# Fitting an antibody to a Treponema helix-turn-helix protein

How does an antibody grip loops where oily side chains and exposed backbone lie among charged residues? It has to cover the nonpolar surface while giving polar groups partners to replace the water they lose. That is the problem at this site on the target, a helix-turn-helix domain-containing protein from Treponema. All structures and outcomes here are computed, with nothing measured at the bench.

Target sequence: MAVQFFSSDEIAERANVSRSAVLKWACNNDVGFLGKGVRKTYVFTEEDYERFLKRPKPGKRAKTVDNS

Starting antibody Fv: VH: EVQLVQSGAEVKKPGESLKISCKGSGYTSTNYLIGWVRQMPGKGLEWMGIIYVGNSATRYSPSFQGQVTISADKSITTAYLQWSSLKASDTAMYYCARNPEDDGFELGYWGQGTLVTVSS VL: DIVMTQTPLSSPVTLGQPASISCRSSQSLLNSEGNNILSWLQQRPGQPPRLLIYKASNRFSGVPDRFSGSGAGTDFTLKISRVEAEDVGVYYCMQSLQFPQTFGGGTKVEIK

The two are predicted to dock like this:
Amino acid sequence: MAVQFFSSDEIAERANVSRSAVLKWACNNDVGFLGKGVRKTYVFTEEDYERFLKRPKPGKRAKTVDNS
Amino acid sequence: EVQLVQSGAEVKKPGESLKISCKGSGYTSTNYLIGWVRQMPGKGLEWMGIIYVGNSATRYSPSFQGQVTISADKSITTAYLQWSSLKASDTAMYYCARNPEDDGFELGYWGQGTLVTVSS
Amino acid sequence: DIVMTQTPLSSPVTLGQPASISCRSSQSLLNSEGNNILSWLQQRPGQPPRLLIYKASNRFSGVPDRFSGSGAGTDFTLKISRVEAEDVGVYYCMQSLQFPQTFGGGTKVEIK
Repeated sequence: MAVQFFSSDEIAERANVSRSAVLKWACNNDVGFLGKGVRKTYVFTEEDYERFLKRPKPGKRAKTVDNS
Repeated sequence: EVQLVQSGAEVKKPGESLKISCKGSGYTSTNYLIGWVRQMPGKGLEWMGIIYVGNSATRYSPSFQGQVTISADKSITTAYLQWSSLKASDTAMYYCARNPEDDGFELGYWGQGTLVTVSS
Repeated sequence: DIVMTQTPLSSPVTLGQPASISCRSSQSLLNSEGNNILSWLQQRPGQPPRLLIYKASNRFSGVPDRFSGSGAGTDFTLKISRVEAEDVGVYYCMQSLQFPQTFGGGTKVEIK
């Protein structure tokens, strides 16, 4: 089956997060891309989206431990 | 110096299969898009879909989803547009285009076109 | 789908005079980075399309400076400051903000 891709804007909409959060994650997580320098156009697969949803969220180093 | 050279004109009958090609030169990266555009005789341009060659991920226009297959062989810098069963209404000029070197999904460098004629 | 509407359908111009082509989109083409994701293409008779302008106002490599793009949001204009014989052809606007990408219906520029 052909692998479909999605834009960063589509991923942000699906996940209900900012585009900036999507781009920040993508640049460090081996997502396909176009372009040079700091401005890149990312090509997300469904697998990339699933990885994005399971991402560690930004936060403080563990002064507060989440035991849930 | 980016160039896209498409395969030659085709004359086919309804029901036959066809695979046309778009070979790139002047670049070595696989981090690029190839889009396909249809132009029916005397008509405007229609976006059919794109492929990111690096991982072969595709996006189709809903009008063409299930009607054609877009694929690529990155080892020879070539993208393909393919029909399993041609119809007379597939008679058109087909262009491939690569994104420019700037970011985004724009269509910058264009092939010369492949004329496909489907007639009984 | 974003509908792209071009006017005029045909633009006969006198050699050496300016031409202006309008493109209107059914929704804003402004992305979250402040760029308008609108391109202008030229198709000379018997030739493939050629990119002229991207992101509303940036000339692509090799495009003469007599071509300029302007506009934002939903209203865009391509201007040719002094039309030359080689500028005869059909001009298309195209949005690449959303999938499917879509074209305007085209504007034919011809010498009268």

Numbering is sequential along each chain, and antibody residues are marked heavy or light. Each candidate is built on and compared with the baseline, the best design so far.

## Candidate 1: heavy asparagine 31 to arginine

Heavy Asn31, in CDR-H1, only grazes target Phe33 and Leu34. What does a longer side chain do?

Prediction: The candidate ranks better and becomes the baseline. Arginine rests against target Phe33, probably because it reaches far enough to cover the ring.

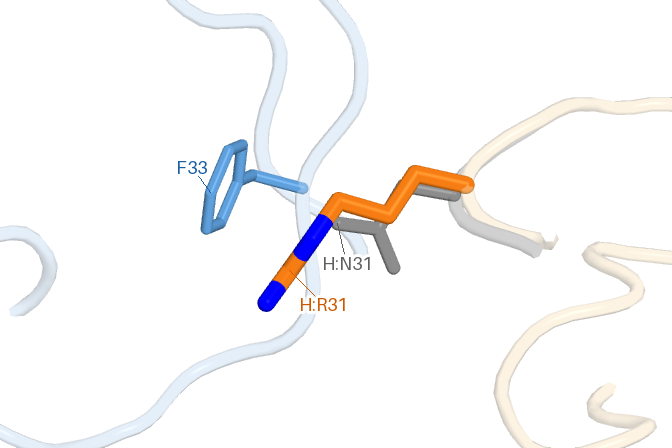
Heavy asparagine 31 (gray) to arginine (orange), with target Phe33 (blue). Throughout, dashed lines are the polar contacts of just the one model drawn; the text goes by what most predictions agree on, which may be fewer bonds.

## Candidate 2: heavy arginine 31 to methionine

Heavy Arg31 now lies against target Phe33. Does its charge matter?

Prediction: The ranking is about level, and the baseline keeps arginine. Methionine meets the same ring, suggesting that reach matters more than charge.

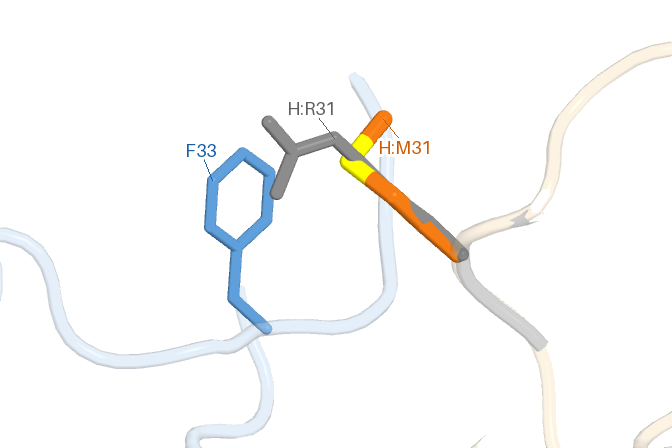
Heavy arginine 31 to methionine, beside target Phe33.

## Candidate 3: heavy leucine 33 to aspartate, arginine 59 to alanine and aspartate 102 to glycine

Heavy Leu33 touches target Phe5 and Leu34, and heavy Asp102 touches target Gly35. Heavy Arg59, in CDR-H2, contacts target Gln4 and Phe5, hydrogen-bonds to the Phe5 backbone and forms a salt bridge with Glu10. How does the trio fare?

Prediction: It ranks far worse and is dropped. No reliable binding arrangement emerges. Lost arginine bonds and a charge beside oily residues are plausible causes, inseparable here.

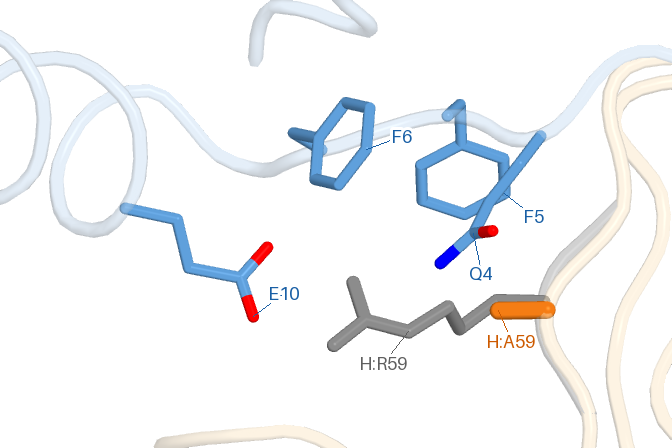
Heavy arginine 59 to alanine, overlaid on the earlier pose, with target Gln4, Phe5 and Glu10.

## Candidate 4: heavy arginine 59 to leucine; light serine 32 to aspartate

Heavy Arg59 bonds to target Phe5 and Glu10, while light Ser32, in CDR-L1, hydrogen-bonds to target Arg19. What follows when both change?

Prediction: This pair ranks far worse. Leucine touches target Phe5 but cannot make arginine's polar bonds, aspartate finds no lasting partner, and contacts shift elsewhere. The missing bonds probably contribute.

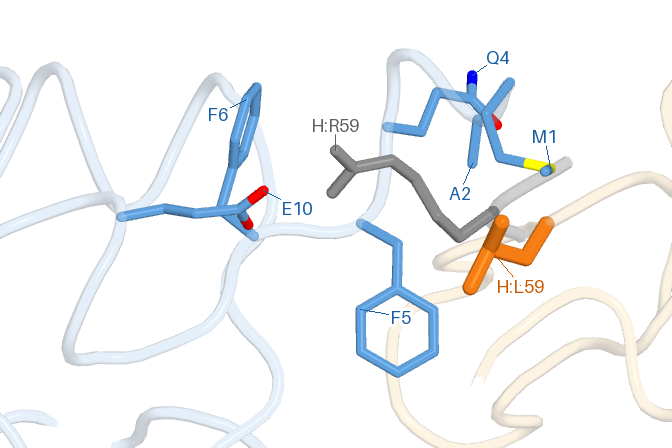
Heavy arginine 59 to leucine, near target Gln4, Phe5 and Glu10.

## Candidate 5: heavy serine 56 to alanine; light serine 32 to aspartate and phenylalanine 99 to glycine

Heavy Ser56 brushes target Val3, light Ser32 bonds to target Arg19, and light Phe99, in CDR-L3, meets target Phe5. How do these substitutions compare?

Prediction: Together they rank far worse. Alanine still brushes Val3, glycine loses Phe5, and aspartate sits near target Asp9. Both charge repulsion and the missing ring may hurt.

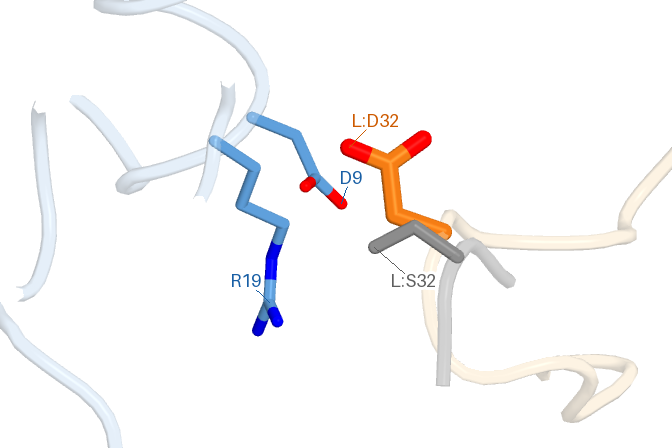
Light serine 32 to aspartate, with target Asp9 and Arg19.

## Candidate 6: heavy serine 56 to tyrosine and aspartate 102 to tyrosine; light phenylalanine 99 to valine

The old residues respectively graze target Val3, touch Gly35 and contact Phe5. What comes of adding two rings and removing one?

Prediction: The result ranks far worse. Heavy Tyr56 merely skims Val3, and the other two positions lose their contacts. Losing light Phe99 is again a suspect, though never tested alone.

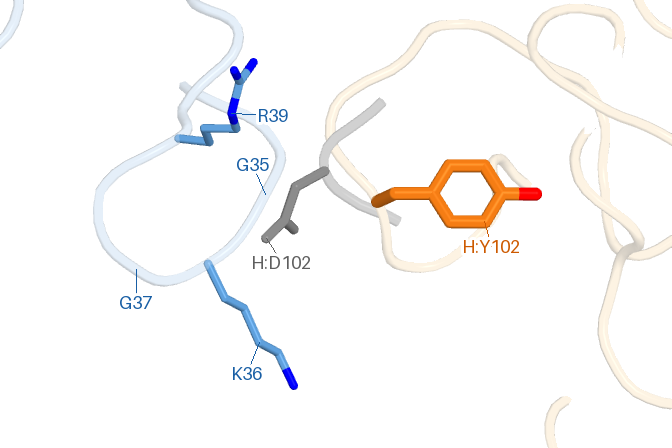
Heavy aspartate 102 to tyrosine, near target Gly35, Lys36 and Arg39.

## Candidate 7: heavy tyrosine 52 to methionine

Heavy Tyr52, in CDR-H2, nestles among target Phe5, Gly32, Phe33, Leu34 and Val43, hydrogen-bonding to the Phe33 backbone. How does a flexible chain compare?

Prediction: Methionine ranks worse. It retains contact with Phe33, Leu34 and Val43 but loses the rest, including the hydrogen bond. This spot apparently suits a broad ring with a polar tip.

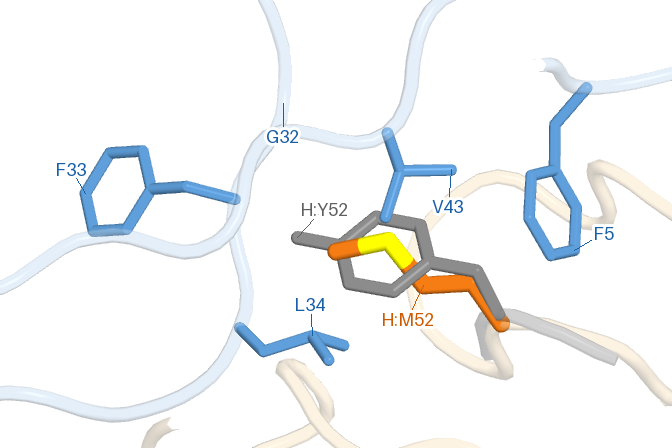
Heavy tyrosine 52 to methionine, among target Phe5, Gly32, Phe33, Leu34 and Val43.

## Candidate 8: heavy glycine 104 to lysine

The backbone of heavy Gly104, in CDR-H3, hydrogen-bonds to target Thr41. What does adding a charged side chain do?

Prediction: It ranks worse. The new lysine and light Lys55 both lie near target Arg39, suggesting repulsion. The loop may also need glycine's flexibility.

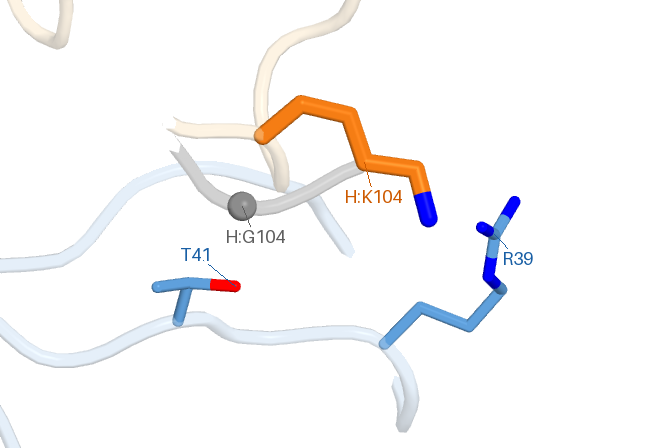
Heavy glycine 104 to lysine, with target Arg39 and Thr41.

## Candidate 9: heavy arginine 31 to asparagine and phenylalanine 105 to proline

Heavy Arg31 covers target Phe33, and heavy Phe105, in CDR-H3, contacts target Phe5, Ser7 and Thr41. Where does this pair land?

Prediction: It ranks far worse than the baseline. Both new residues make only glancing contact. Asparagine undoes the earlier gain, and proline probably adds to the cost by removing a ring and constraining the loop.

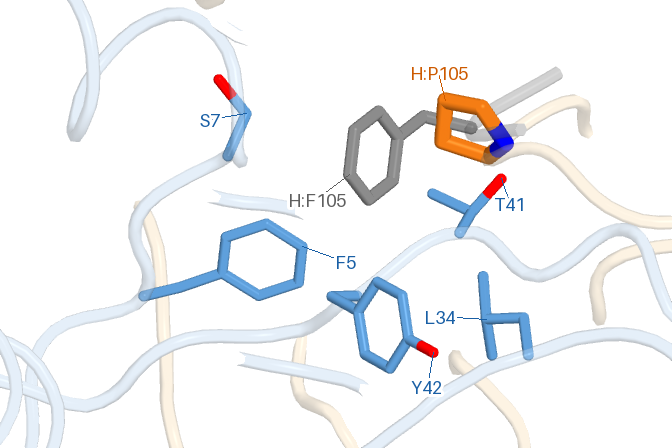
Heavy phenylalanine 105 to proline, near target Phe5, Ser7, Leu34 and Thr41.

## Candidate 10: light glutamate 33 to tryptophan

Light Glu33, in CDR-L1, forms a salt bridge with target Arg19. What if bulk replaces charge?

Prediction: The rank hardly moves, so glutamate stays. Tryptophan leans on target Leu23 and Arg39, perhaps offsetting the lost bridge.

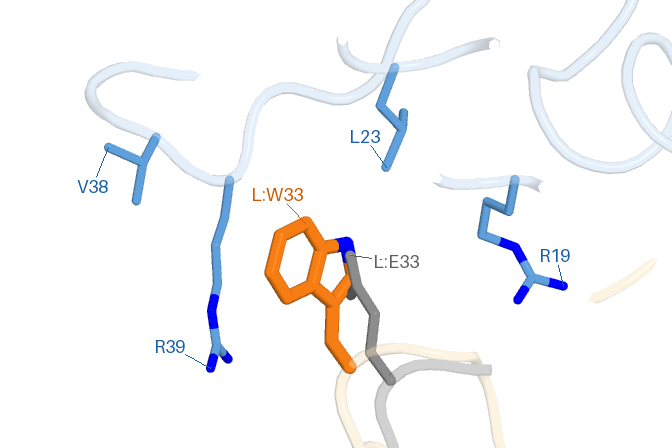
Light glutamate 33 to tryptophan, with target Arg19, Leu23 and Arg39.

## Candidate 11: heavy arginine 59 to tyrosine and glycine 104 to serine

Heavy Arg59 bonds to target Phe5 and Glu10, and heavy Gly104 to target Thr41. How do two hydroxyl-bearing residues fare?

Prediction: They rank far worse. Tyrosine keeps only the packing against Phe5, serine grazes target Leu34, and the light chain's bonds to target Arg19 disappear. The thinner polar network is a likely cause.

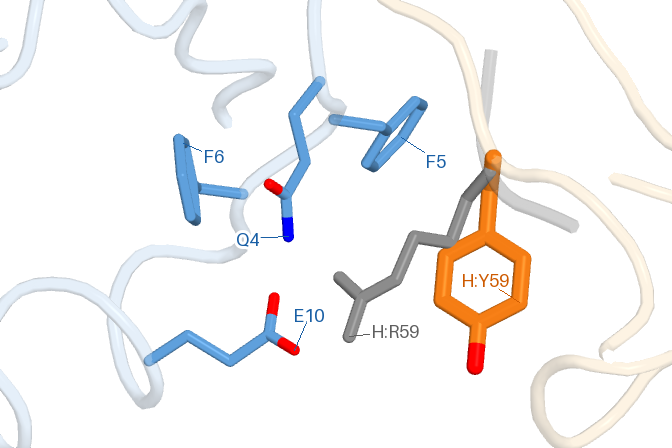
Heavy arginine 59 to tyrosine, near target Gln4, Phe5 and Glu10.

## Candidate 12: heavy glycine 54 to histidine and aspartate 103 to tyrosine

In the baseline, neither heavy Gly54 in CDR-H2 nor heavy Asp103 in CDR-H3 touches the target consistently. What do rings do here?

Prediction: This candidate ranks better, and both substitutions enter the baseline. Tyrosine lies against target Arg39 and hydrogen-bonds to it, while histidine has no stable partner. Tyrosine seems the likelier contributor, but neither is tested alone.

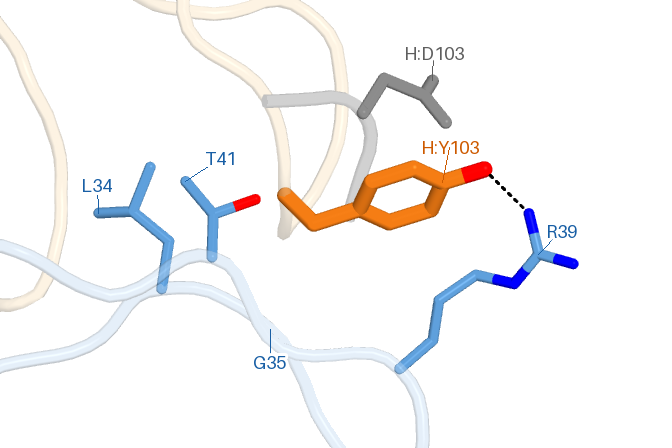
Heavy aspartate 103 to tyrosine, with target Leu34, Arg39 and Thr41.

## Candidate 13: heavy arginine 31 to methionine and valine 53 to threonine

Heavy Arg31 meets target Phe33, while heavy Val53 has no regular target contact. Does changing both matter?

Prediction: The two designs rank about equally, and the baseline stands. Methionine again covers Phe33 and threonine remains unengaged, which may explain the tie.

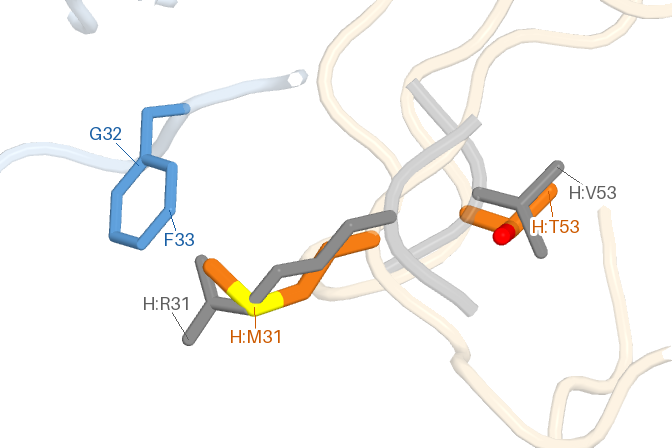
Heavy arginine 31 to methionine and valine 53 to threonine, near target Gly32 and Phe33.

## Candidate 14: heavy arginine 31 to isoleucine and tyrosine 32 to serine

Heavy Arg31 rests on target Phe33, and heavy Tyr32 skims target Leu34. What happens when both shrink?

Prediction: The pair ranks far worse. Isoleucine contacts Leu34 instead of Phe33, and serine still skims Leu34. These contacts hardly explain so large a drop; the tyrosine may support the loop's shape.

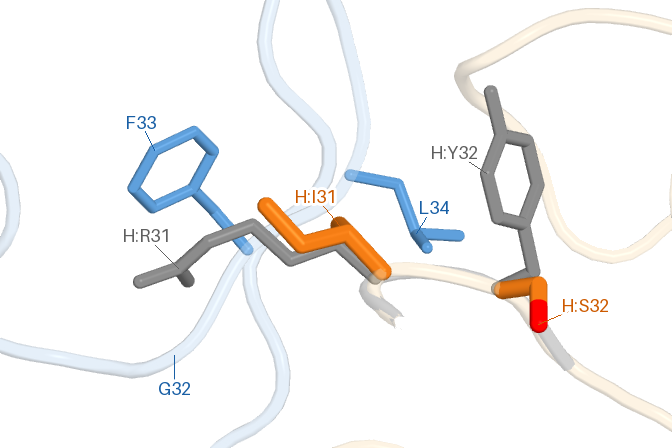
Heavy arginine 31 to isoleucine and tyrosine 32 to serine, near target Phe33 and Leu34.

## Candidate 15: heavy isoleucine 50 to valine and phenylalanine 105 to tryptophan; light isoleucine 37 to alanine

Heavy Ile50 touches target Phe5, heavy Phe105 meets target Phe5, Ser7 and Thr41, and light Ile37 lacks a consistent contact. What if one grows while two shrink?

Prediction: The combination ranks better, and all three are kept. Valine holds on to Phe5, tryptophan adds target Leu34 and Val43, and neighboring CDR-H3 residues gain contacts with target Lys36 and Lys40. Light Ser32 switches its hydrogen bond from target Arg19 to Asp9. The smaller residues may make room for the larger ring, but credit belongs to the set.

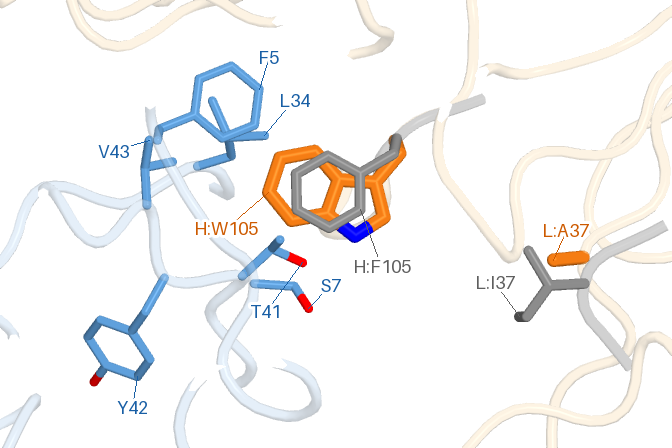
Heavy phenylalanine 105 to tryptophan and light isoleucine 37 to alanine, with target Phe5, Ser7, Leu34, Thr41 and Val43.

## What the predictions favor

Candidate 15 is the best overall, ranking far better than the start with a confidently modelled interface. It carries heavy Arg31, Val50, His54, Tyr103 and Trp105, plus light Ala37.

Final sequence: VH: EVQLVQSGAEVKKPGESLKISCKGSGYTSTRYLIGWVRQMPGKGLEWMGVIYVHNSATRYSPSFQGQVTISADKSITTAYLQWSSLKASDTAMYYCARNPEDYGWELGYWGQGTLVTVSS VL: DIVMTQTPLSSPVTLGQPASISCRSSQSLLNSEGNNALSWLQQRPGQPPRLLIYKASNRFSGVPDRFSGSGAGTDFTLKISRVEAEDVGVYYCMQSLQFPQTFGGGTKVEIK

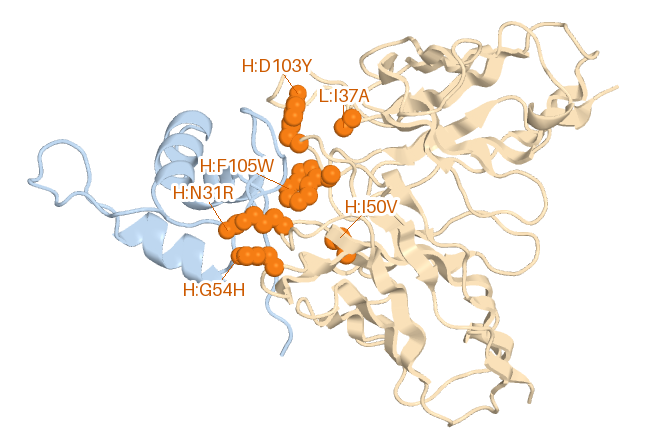
The final complex, with the target pale blue, the antibody pale orange and substituted side chains as orange spheres.

The predictions favor nonpolar cover for target Phe5, Phe33, Leu34 and Val43. That means aromatic rings at heavy 52, heavy 105 and probably light 99, aliphatic support from heavy 33, 50 and 57, and a long side chain, arginine or methionine, at heavy 31.

Around this core they favor matched polar partners: heavy Arg59 for target Glu10 and the Phe5 backbone, heavy Gly104 for target Thr41, and probably heavy Tyr103 for target Arg39. Heavy Thr58 and Glu101 also pair with the target's backbone, though neither is varied. Light 33 accepts either glutamate or tryptophan.

They argue against stripping rings from the core, replacing heavy Arg59, or placing positive charge near target Arg39. Negative charge at light 32, near target Asp9, also looks unfavorable, although it appears only alongside other substitutions.